# Side-chain swaps in a nanobody directed at a bacterial four helix bundle protein

The target was a bacterial four helix bundle protein.

Target sequence: MDEKFKKSLIAQKSYEFALKVIRVLKLLDKDSANLILIRQLIRSVTSIGANIEEALGSNSKKEFIHNMNIAKKEARESLYWLRLLRDLNPKDMGKFEELLLEAEEIVRILTKIVKTSGNNQGLRTNNL

Starting nanobody, numbered sequentially rather than by an antibody scheme: EVQLVESGGGLVQAGGSLRLSCVASGINSSLNRAAWYRQPPGNERDWVATINNVIIGYADSVKGRFTVSRDNAKNTLYLQMNSLEPEDTATYYCWDYGRRIWGQGTLVTVSS

Predicted starting complex, target first:
């Protein structure tokens, strides 16, 4: 029950995050570099939640882990595009720093979900 | 722990200049991504200028009048403010993006 509830929460968190990112991107200056990076980021950030939804609808543990791994990879890719946009848009740097915090948290949550589901020994308080 | 301390604020007549300093103290106190913000009386904190390792950026309202710079040997961020206007009256804050900490602020009052 706690794991199912956590998985539902990450799906909602990812959806809200994608909307937050898109709202910030709509306000950016539209030079040629920004336009390309905006397209890349929108694709990756919306794919996070889409893959989580696929995972929640899966019929096997293997399929679940596969889709959660894809979501994690899309979250890491989104971090990269966010860092580029942050560093190239100093006027909006504060907005991007806030988005980066949320993306980093999403990566941490997805990493834990994949580890717990992938035959981990459960939570260990030492060495981690 | 790292602390940021702003200084150099004060009262100045319109058209005048001030130089603000923000000193980062403590172990590993480098200011790699840092900004100046300001809070006019009764208003929200507004972005003024950012310096990072790639680019320097300014708010439109201060462009050409304010210059941000950094002295890495002193772990100090500067804001040179020229041609000051009454609308520049605010408490000025230093922000460290990497550590997500604020300084305590320094008050700048520009009289007409």
């Amino acid at each position: 029950m706690d794991e199912k509830f956590k998985k539902s929460l990450i799906a909602q968190k990812s959806y809200e995050f994608a909307l937050k990112v898109i709202r910030v991107l709509k306000l950016l200056d539209k030079d040629s570099a920004n336009l390309i990076l905006i397209r890349q980021l929108i694709r990756s950030v919306t794919s996070i939640g889409a893959n989580i939804e696929e995972a929640l609808g899966s019929n096997s543990k293997k399929e679940f882990i596969h889709n959660m791994n894809i979501a994690k990879k899309e979250a890491r890719e989104s971090l990269y595009w966010l860092r580029l946009l942050r560093d190239l848009n100093p006027k909006d740097m504060g907005k991007f720093e806030e988005l980066l915090l949320e993306a980093e948290e999403i990566v941490r949550i997805l990493t834990k979900i994949v580890k717990t589901s992938g035959n981990n020994q459960g939570l260990r308080t030492n060495n981690l | 722990e790292v602390q940021l301390v702003e200084s150099g604020g004060g009262l100045v007549q319109a058209g005048g200049s001030l130089r603000l300093s923000c000193v980062a103290s403590g172990i590993n106190s480098s200011l790699n991504r840092a900004a100046w913000y300001r809070q006019p009386p009764g208003n929200e904190r507004d972005w003024v200028a950012t310096i990072n390792n790639v680019i320097i950026g300014y708010a439109d309202s201060v462009k050409g009048r304010f210059t941000v710079s950094r002295d890495n040997a002193k772990n100090t961020l500067y804001l040179q403010m020229n041609s000051l206007e009454p609308e520049d009256t605010a408490t000025y804050y230093c922000w460290d993006y990497g550590r997500r900490i604020w300084g305590q602020g320094t008050l700048v009052t520009v009289s007409s």

All structures and all gains and losses in binding described here were computed rather than measured.

1. The binder with I55L was predicted to bind the target more avidly than the starting design. In the binder's CDR2 loop, I55 had rested against target P90. Leucine kept that contact and also reached target L88. The two side chains are equally large and nonpolar, so the gain probably came from shape, with leucine branching one carbon farther from the backbone. This variant became the working design.

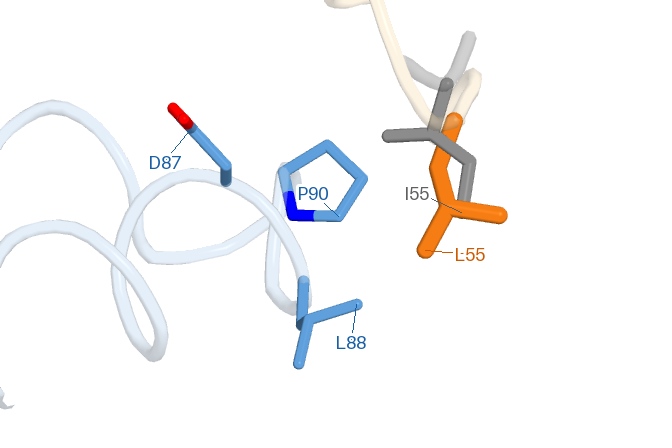
Binder swap I55L near target D87, L88 and P90, with the old side chain gray, the new one orange and target residues blue. Throughout, dashed lines are the polar contacts of just the one model drawn; only those that persist from model to model count as bonds in the text.

2. Variant R33F+V54G+L55G+I56T was predicted to be strongly affinity-lowering, and the working design was kept. Binder R33, in CDR1, had formed a salt bridge with target E97 and lain against target R86 and M93. In CDR2, L55 had covered target L88 and P90, while its neighbours V54 and I56 only grazed the surface. The variant could not be placed reliably. Phenylalanine cannot form a salt bridge and glycine has no side chain to pack, so either loss may have contributed.

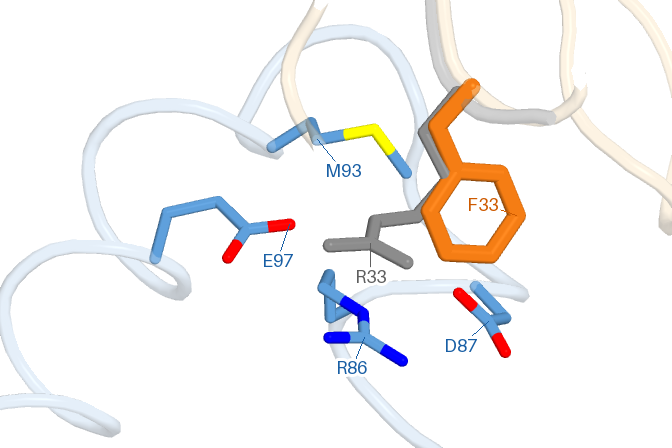
R33F, overlaid on the earlier pose, with target R86, D87, M93 and E97.

3. Y97I yielded a binder expected to grip the target less firmly than the working design. The tyrosine, in CDR3, had spanned target M93, G94 and E97, whereas isoleucine reached only M93 and E97. Elsewhere, binder T50 gained a hydrogen bond to the backbone of target P90, and binder R100 met target E98. In this setting those additions apparently did not make up for the broad aromatic ring, and the swap was set aside.

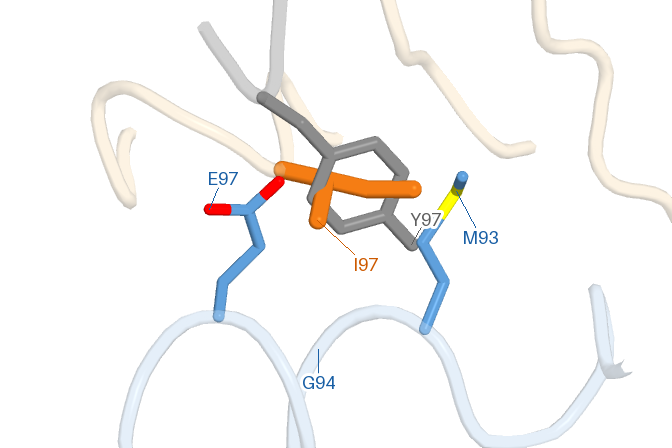
Y97I beside target M93, G94 and E97.

4. In the L55R+I56L+Y97F+R100L variant, the binder's modelled hold on the target was far weaker than that of the working design. No dependable complex emerged, and the swaps were not kept. L55R put a charge where leucine had met nonpolar target L88 and P90, a plausible mismatch. However, the step also altered the peripheral binder I56, removed the hydroxyl from the ring covering target M93, G94 and E97, and replaced the arginine lying on target L101.

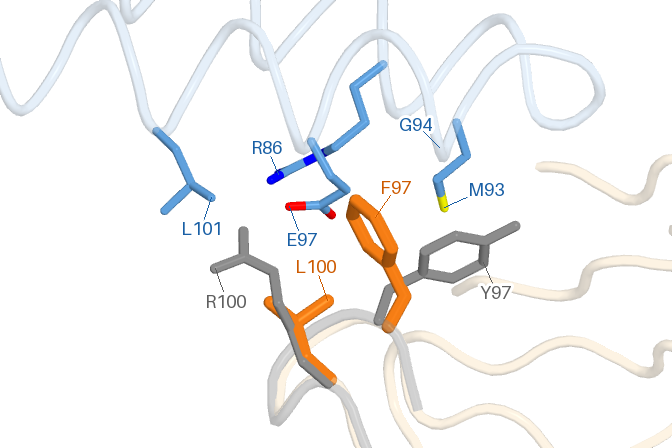
Y97F and R100L, overlaid on the earlier pose, with target M93, G94, E97 and L101.

5. Introduced into the working design, N32L+L55V+I56P+G57V was a large setback for predicted binding and was discarded. Binder N32 had made no lasting contact, and binder I56 and G57 had only brushed target P90. With no trustworthy placement of the variant, the cause remained uncertain. Valine at 55 may have been too short to reach target L88, while adding a proline and removing a glycine could have distorted CDR2.

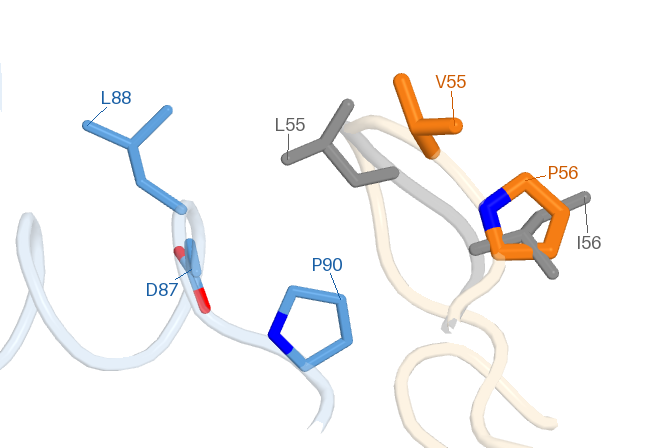
L55V and I56P, overlaid on the earlier pose, with target D87, L88 and P90.

6. The N52D+L55I+G57R+Y97V variant was computed to be a far worse binder than the working design, which stayed in place. Binder N52, in CDR2, had hydrogen-bonded to the backbone of target D87 and touched target M93. Aspartate lacks the amide donor and would bring a negative charge near the acidic D87. The step also undid the favourable swap at 55, added bulk beside target P90 and shrank binder residue 97. The binding mode was unresolved, and these effects could not be separated.

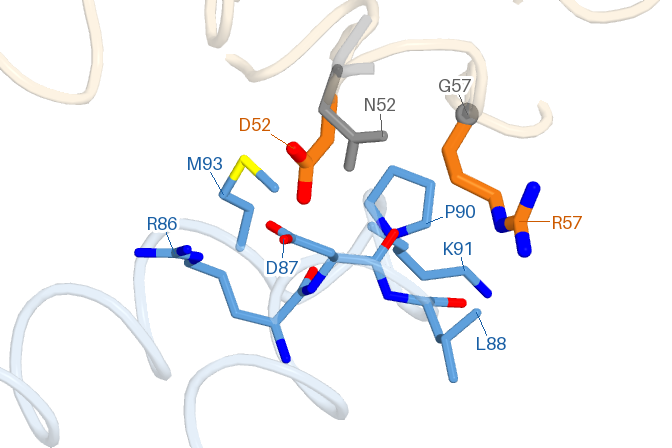
N52D and G57R, overlaid on the earlier pose, with target D87, P90, K91 and M93.

7. The binder with R33K+I56M+G57S+R100V was expected to bind far less avidly than the working design and was dropped. It found no convincing position on the target. Lysine preserved the charge of binder R33 but not its reach or flat guanidinium group, which may have mattered against target R86, M93 and E97. Valine at 100 might also have fallen short of target L101. The other two swaps changed residues that had only skimmed target P90.

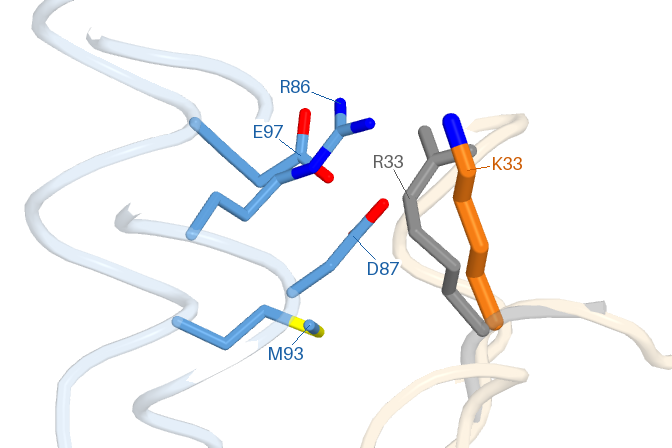
R33K, overlaid on the earlier pose, with target R86, D87, M93 and E97.

8. Variant R100L was predicted to be affinity-lowering, leaving the working design unchanged. Leucine at this CDR3 position lay on target L101 as arginine had, but the binder shifted. Binder R33 lost its salt bridge to target E97 and its packing against R86 and M93, pairing with target D87 instead. Binder Y37 gained a hydrogen bond to the backbone of target G94, and binder W47 met target P90. The cost seemed to arise from this rearrangement more than from the local contact.

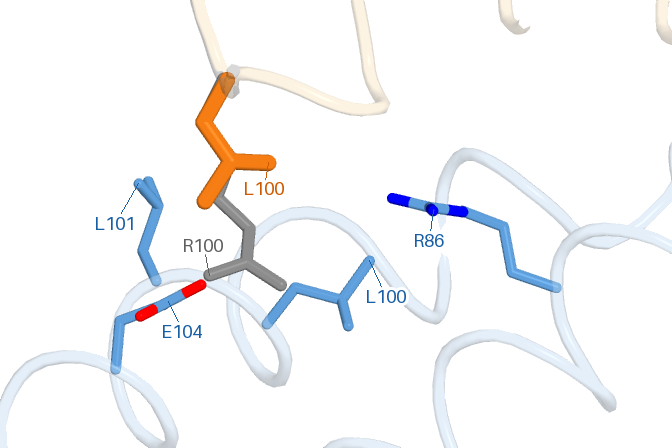
R100L, with the old binder overlaid on the new pose, near target R86, L100, L101 and E104.

9. R33N yielded a binder modelled to grip the target far less firmly than the working design, and it was not retained. No reliable complex was obtained. Asparagine is neutral and much shorter than arginine, so it could not form the salt bridge to target E97 and was unlikely to cover target R86 and M93. As a lone swap, it suggested that the arginine's contacts outweighed any repulsion from the nearby positive charge of target R86.

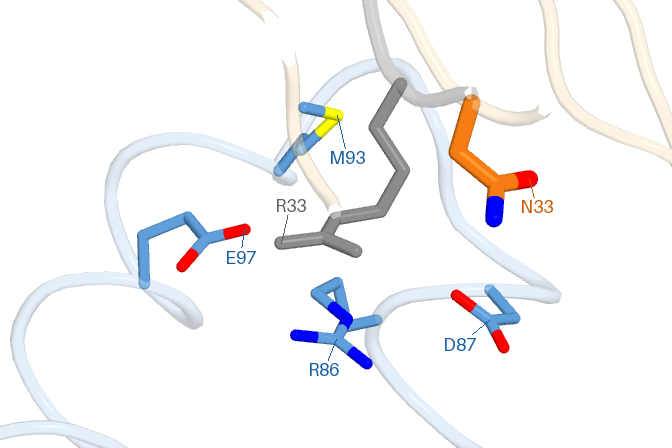
R33N beside target R86, D87, M93 and E97.

10. In the N52S variant, the binder's predicted hold on the target was weaker, and the working design stood. The hydrogen bond from binder N52 to the backbone of target D87 disappeared, along with its contact with target M93. Serine, presumably too short in this arrangement, made no persistent contact. New packing of binder W47 against target P90, and of binder L55 against target D87, did not appear to compensate.

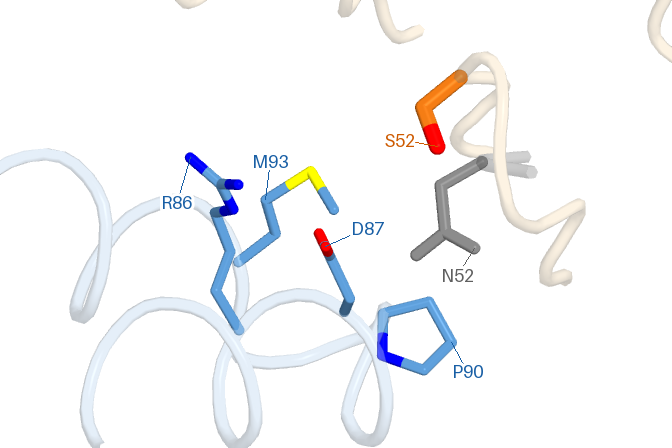
N52S beside target R86, D87, P90 and M93.

11. Introduced into the working design, T50L+N52K+L55V+Y97N was a severe setback for computed binding and was rejected. Binder T50, in CDR2, had sat against target P90 and M93, and binder N52 and Y97 had also touched that methionine. The step therefore changed much of its surroundings, adding bulk at 50, charge at 52 and a small polar group at 97, while shortening residue 55. The variant's placement was uncertain, and no single swap could be blamed.

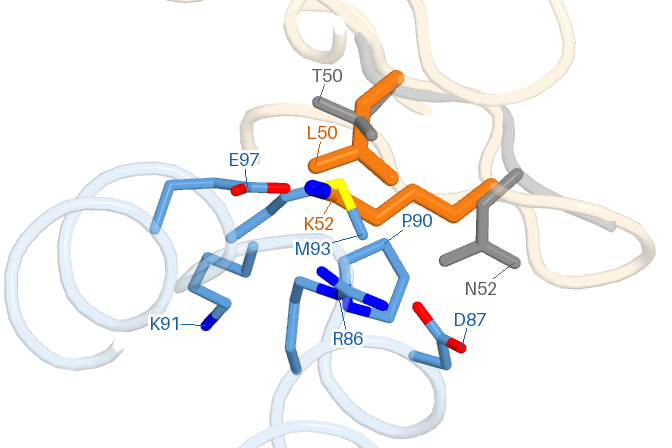
N52K and T50L, overlaid on the earlier pose, with target D87, P90, M93 and E97.

12. The L55Y variant was predicted to be a far worse binder than the working design, so leucine stayed. That leucine had fitted against target L88 and P90, whereas the tyrosine variant had no well-defined bound position. Its long, rigid ring may have been too large for the site. Together with the first step, this suggested a preference for a medium-sized aliphatic side chain of a particular shape.

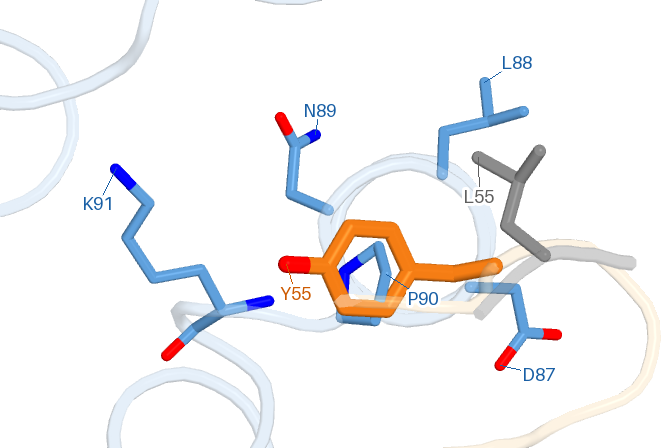
L55Y, overlaid on the earlier pose, with target D87, L88, N89, P90 and K91.

13. The binder with R33E+T50L+V54Y+G57V was expected to bind much less avidly than the working design and was not pursued. R33E reversed the charge that had paired with target E97, probably turning attraction into repulsion, although target R86 offered a positive partner nearby. The other swaps enlarged CDR2 residues facing target D87, L88, P90 and M93. Without a credible model of the complex, charge reversal could not be distinguished from crowding.

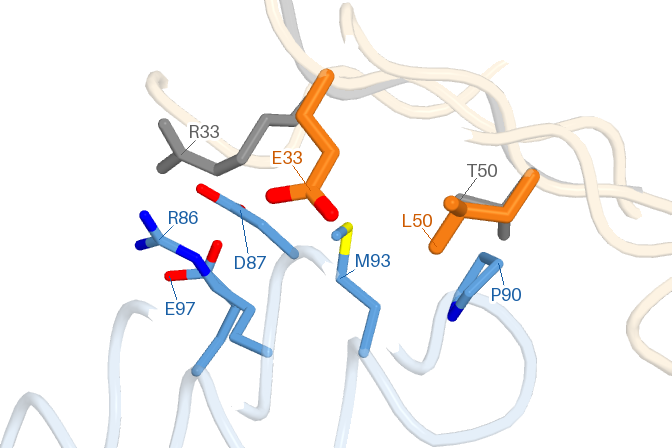
R33E and T50L, overlaid on the earlier pose, with target R86, P90, M93 and E97.

14. Variant N52S+W95F+Y97I+R100L was predicted to be affinity-enhancing and became the working design. Binder S52 lost the hydrogen bond to target D87 but stayed against M93. In CDR3, F95 lightly touched target G94, where tryptophan had made no stable contact. Binder I97 met target M93 and E97 but not G94, and binder residue 100 moved from target L101 to E97 and E98. Framework W47 also settled against target P90, and binder T50 hydrogen-bonded to that proline's backbone. Three of these swaps had each been unfavourable alone, so their effects appeared to depend on context. The smaller side chains may together have allowed a closer fit, but W95F was never tested alone and could not be given the credit.

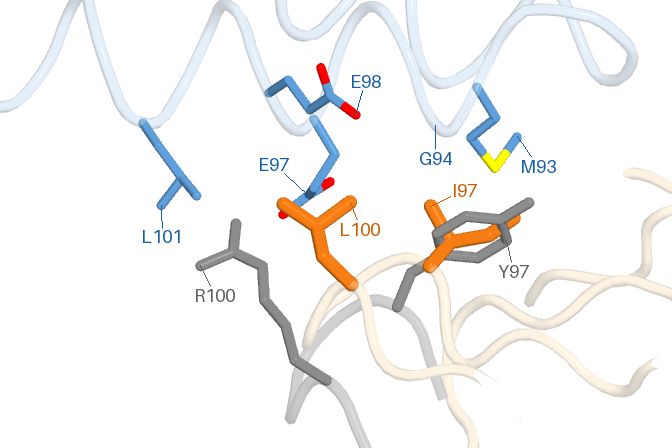
Y97I and R100L beside target M93, G94, E97, E98 and L101.

15. T50R+V54R+F95D+L100K yielded a binder computed to grip the target far less firmly than the working design, and it was abandoned. All the swaps introduced charge, and the variant could not be positioned with confidence. Arginine at 50 may have disrupted the threonine's hydrogen bond to target P90 and its fit against M93, while aspartate at 95 put an acid near target G94. Any attraction of binder R54 to target D87, or of binder K100 to target E97 and E98, was apparently insufficient.

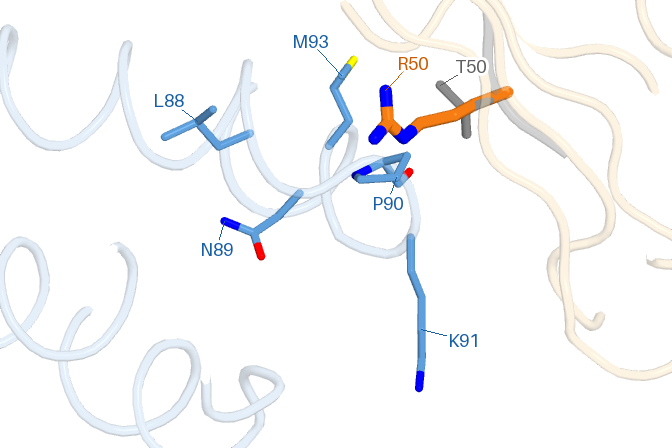
T50R, overlaid on the earlier pose, with target L88, N89, P90, K91 and M93.

16. In the I97R variant, the binder's modelled hold on the target was much weaker, and the working design kept isoleucine. That side chain had rested on target M93 and E97. Arginine might in principle have paired with the glutamate, but no secure binding mode was found. A long, charged side chain was probably hard to accommodate against the methionine, particularly with binder R33 already engaging the same target residues.

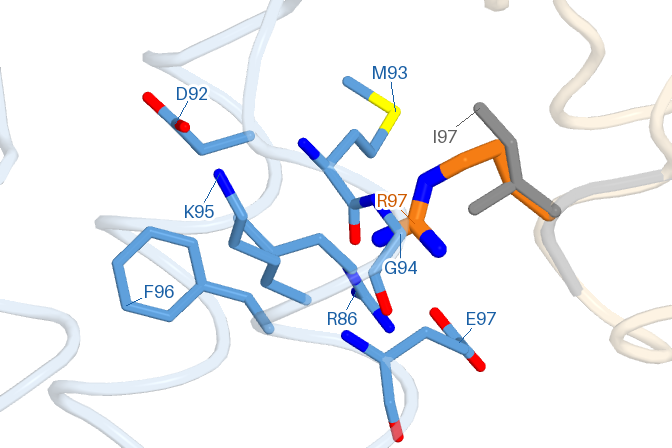
I97R, overlaid on the earlier pose, with target R86, M93, G94 and E97.

17. Introduced into the working design, G98W was a major setback for predicted binding and was not adopted. Binder G98, in CDR3, had made only glancing contact with target E97, and the tryptophan variant gave no reliable complex. The indole may have had no room, or the loop may have needed a backbone conformation that glycine adopts most easily.

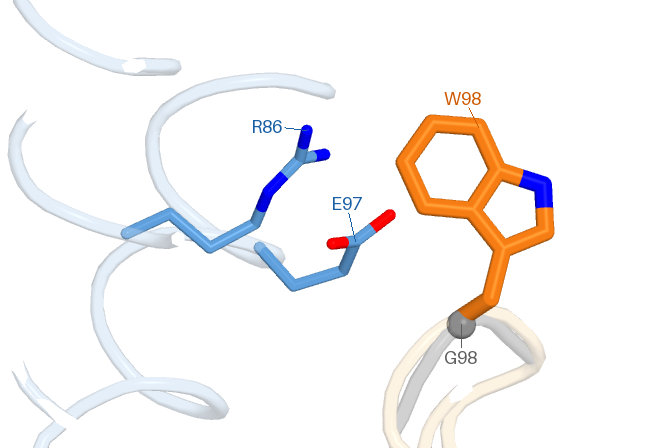
G98W, overlaid on the earlier pose, with target R86 and E97.

The best design overall came from step 14 and carried N52S+I55L+W95F+Y97I+R100L. It was predicted to bind far better than the starting nanobody, although its interface was modelled with only moderate confidence.

Final sequence: EVQLVESGGGLVQAGGSLRLSCVASGINSSLNRAAWYRQPPGNERDWVATISNVLIGYADSVKGRFTVSRDNAKNTLYLQMNSLEPEDTATYYCFDIGRLIWGQGTLVTVSS

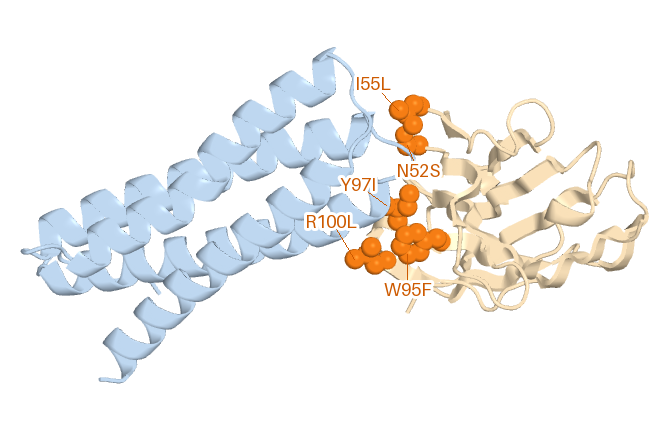
The whole final complex, with the target pale blue, the binder pale orange and side chains that differ from the start as orange spheres.

The predictions favoured a binder that covered target P90 and M93 with mostly uncharged side chains and supplied a salt bridge to target E97. Arginine at binder position 33 made that bridge, and every variant lacking it fared far worse. Leucine at 55 suited target L88 and P90 better than isoleucine or tyrosine. Binder T50 provided a small polar residue that bonded to the backbone of target P90, while binder W47 lay against target P90 and K91, and binder V54 against target D87. The smaller binder residues S52, F95, I97 and L100 were favoured as a set, although the three tested singly each lowered predicted binding.

The predictions argued against tyrosine at binder position 55, arginine at 97 and tryptophan at 98. They also disfavoured extensive rewriting of CDR2 with charges, glycines or proline, though that evidence came only from combined swaps. Beyond the salt bridge from binder R33, close fit appeared to matter more than added bulk or positive charge, even beside the target's acidic residues.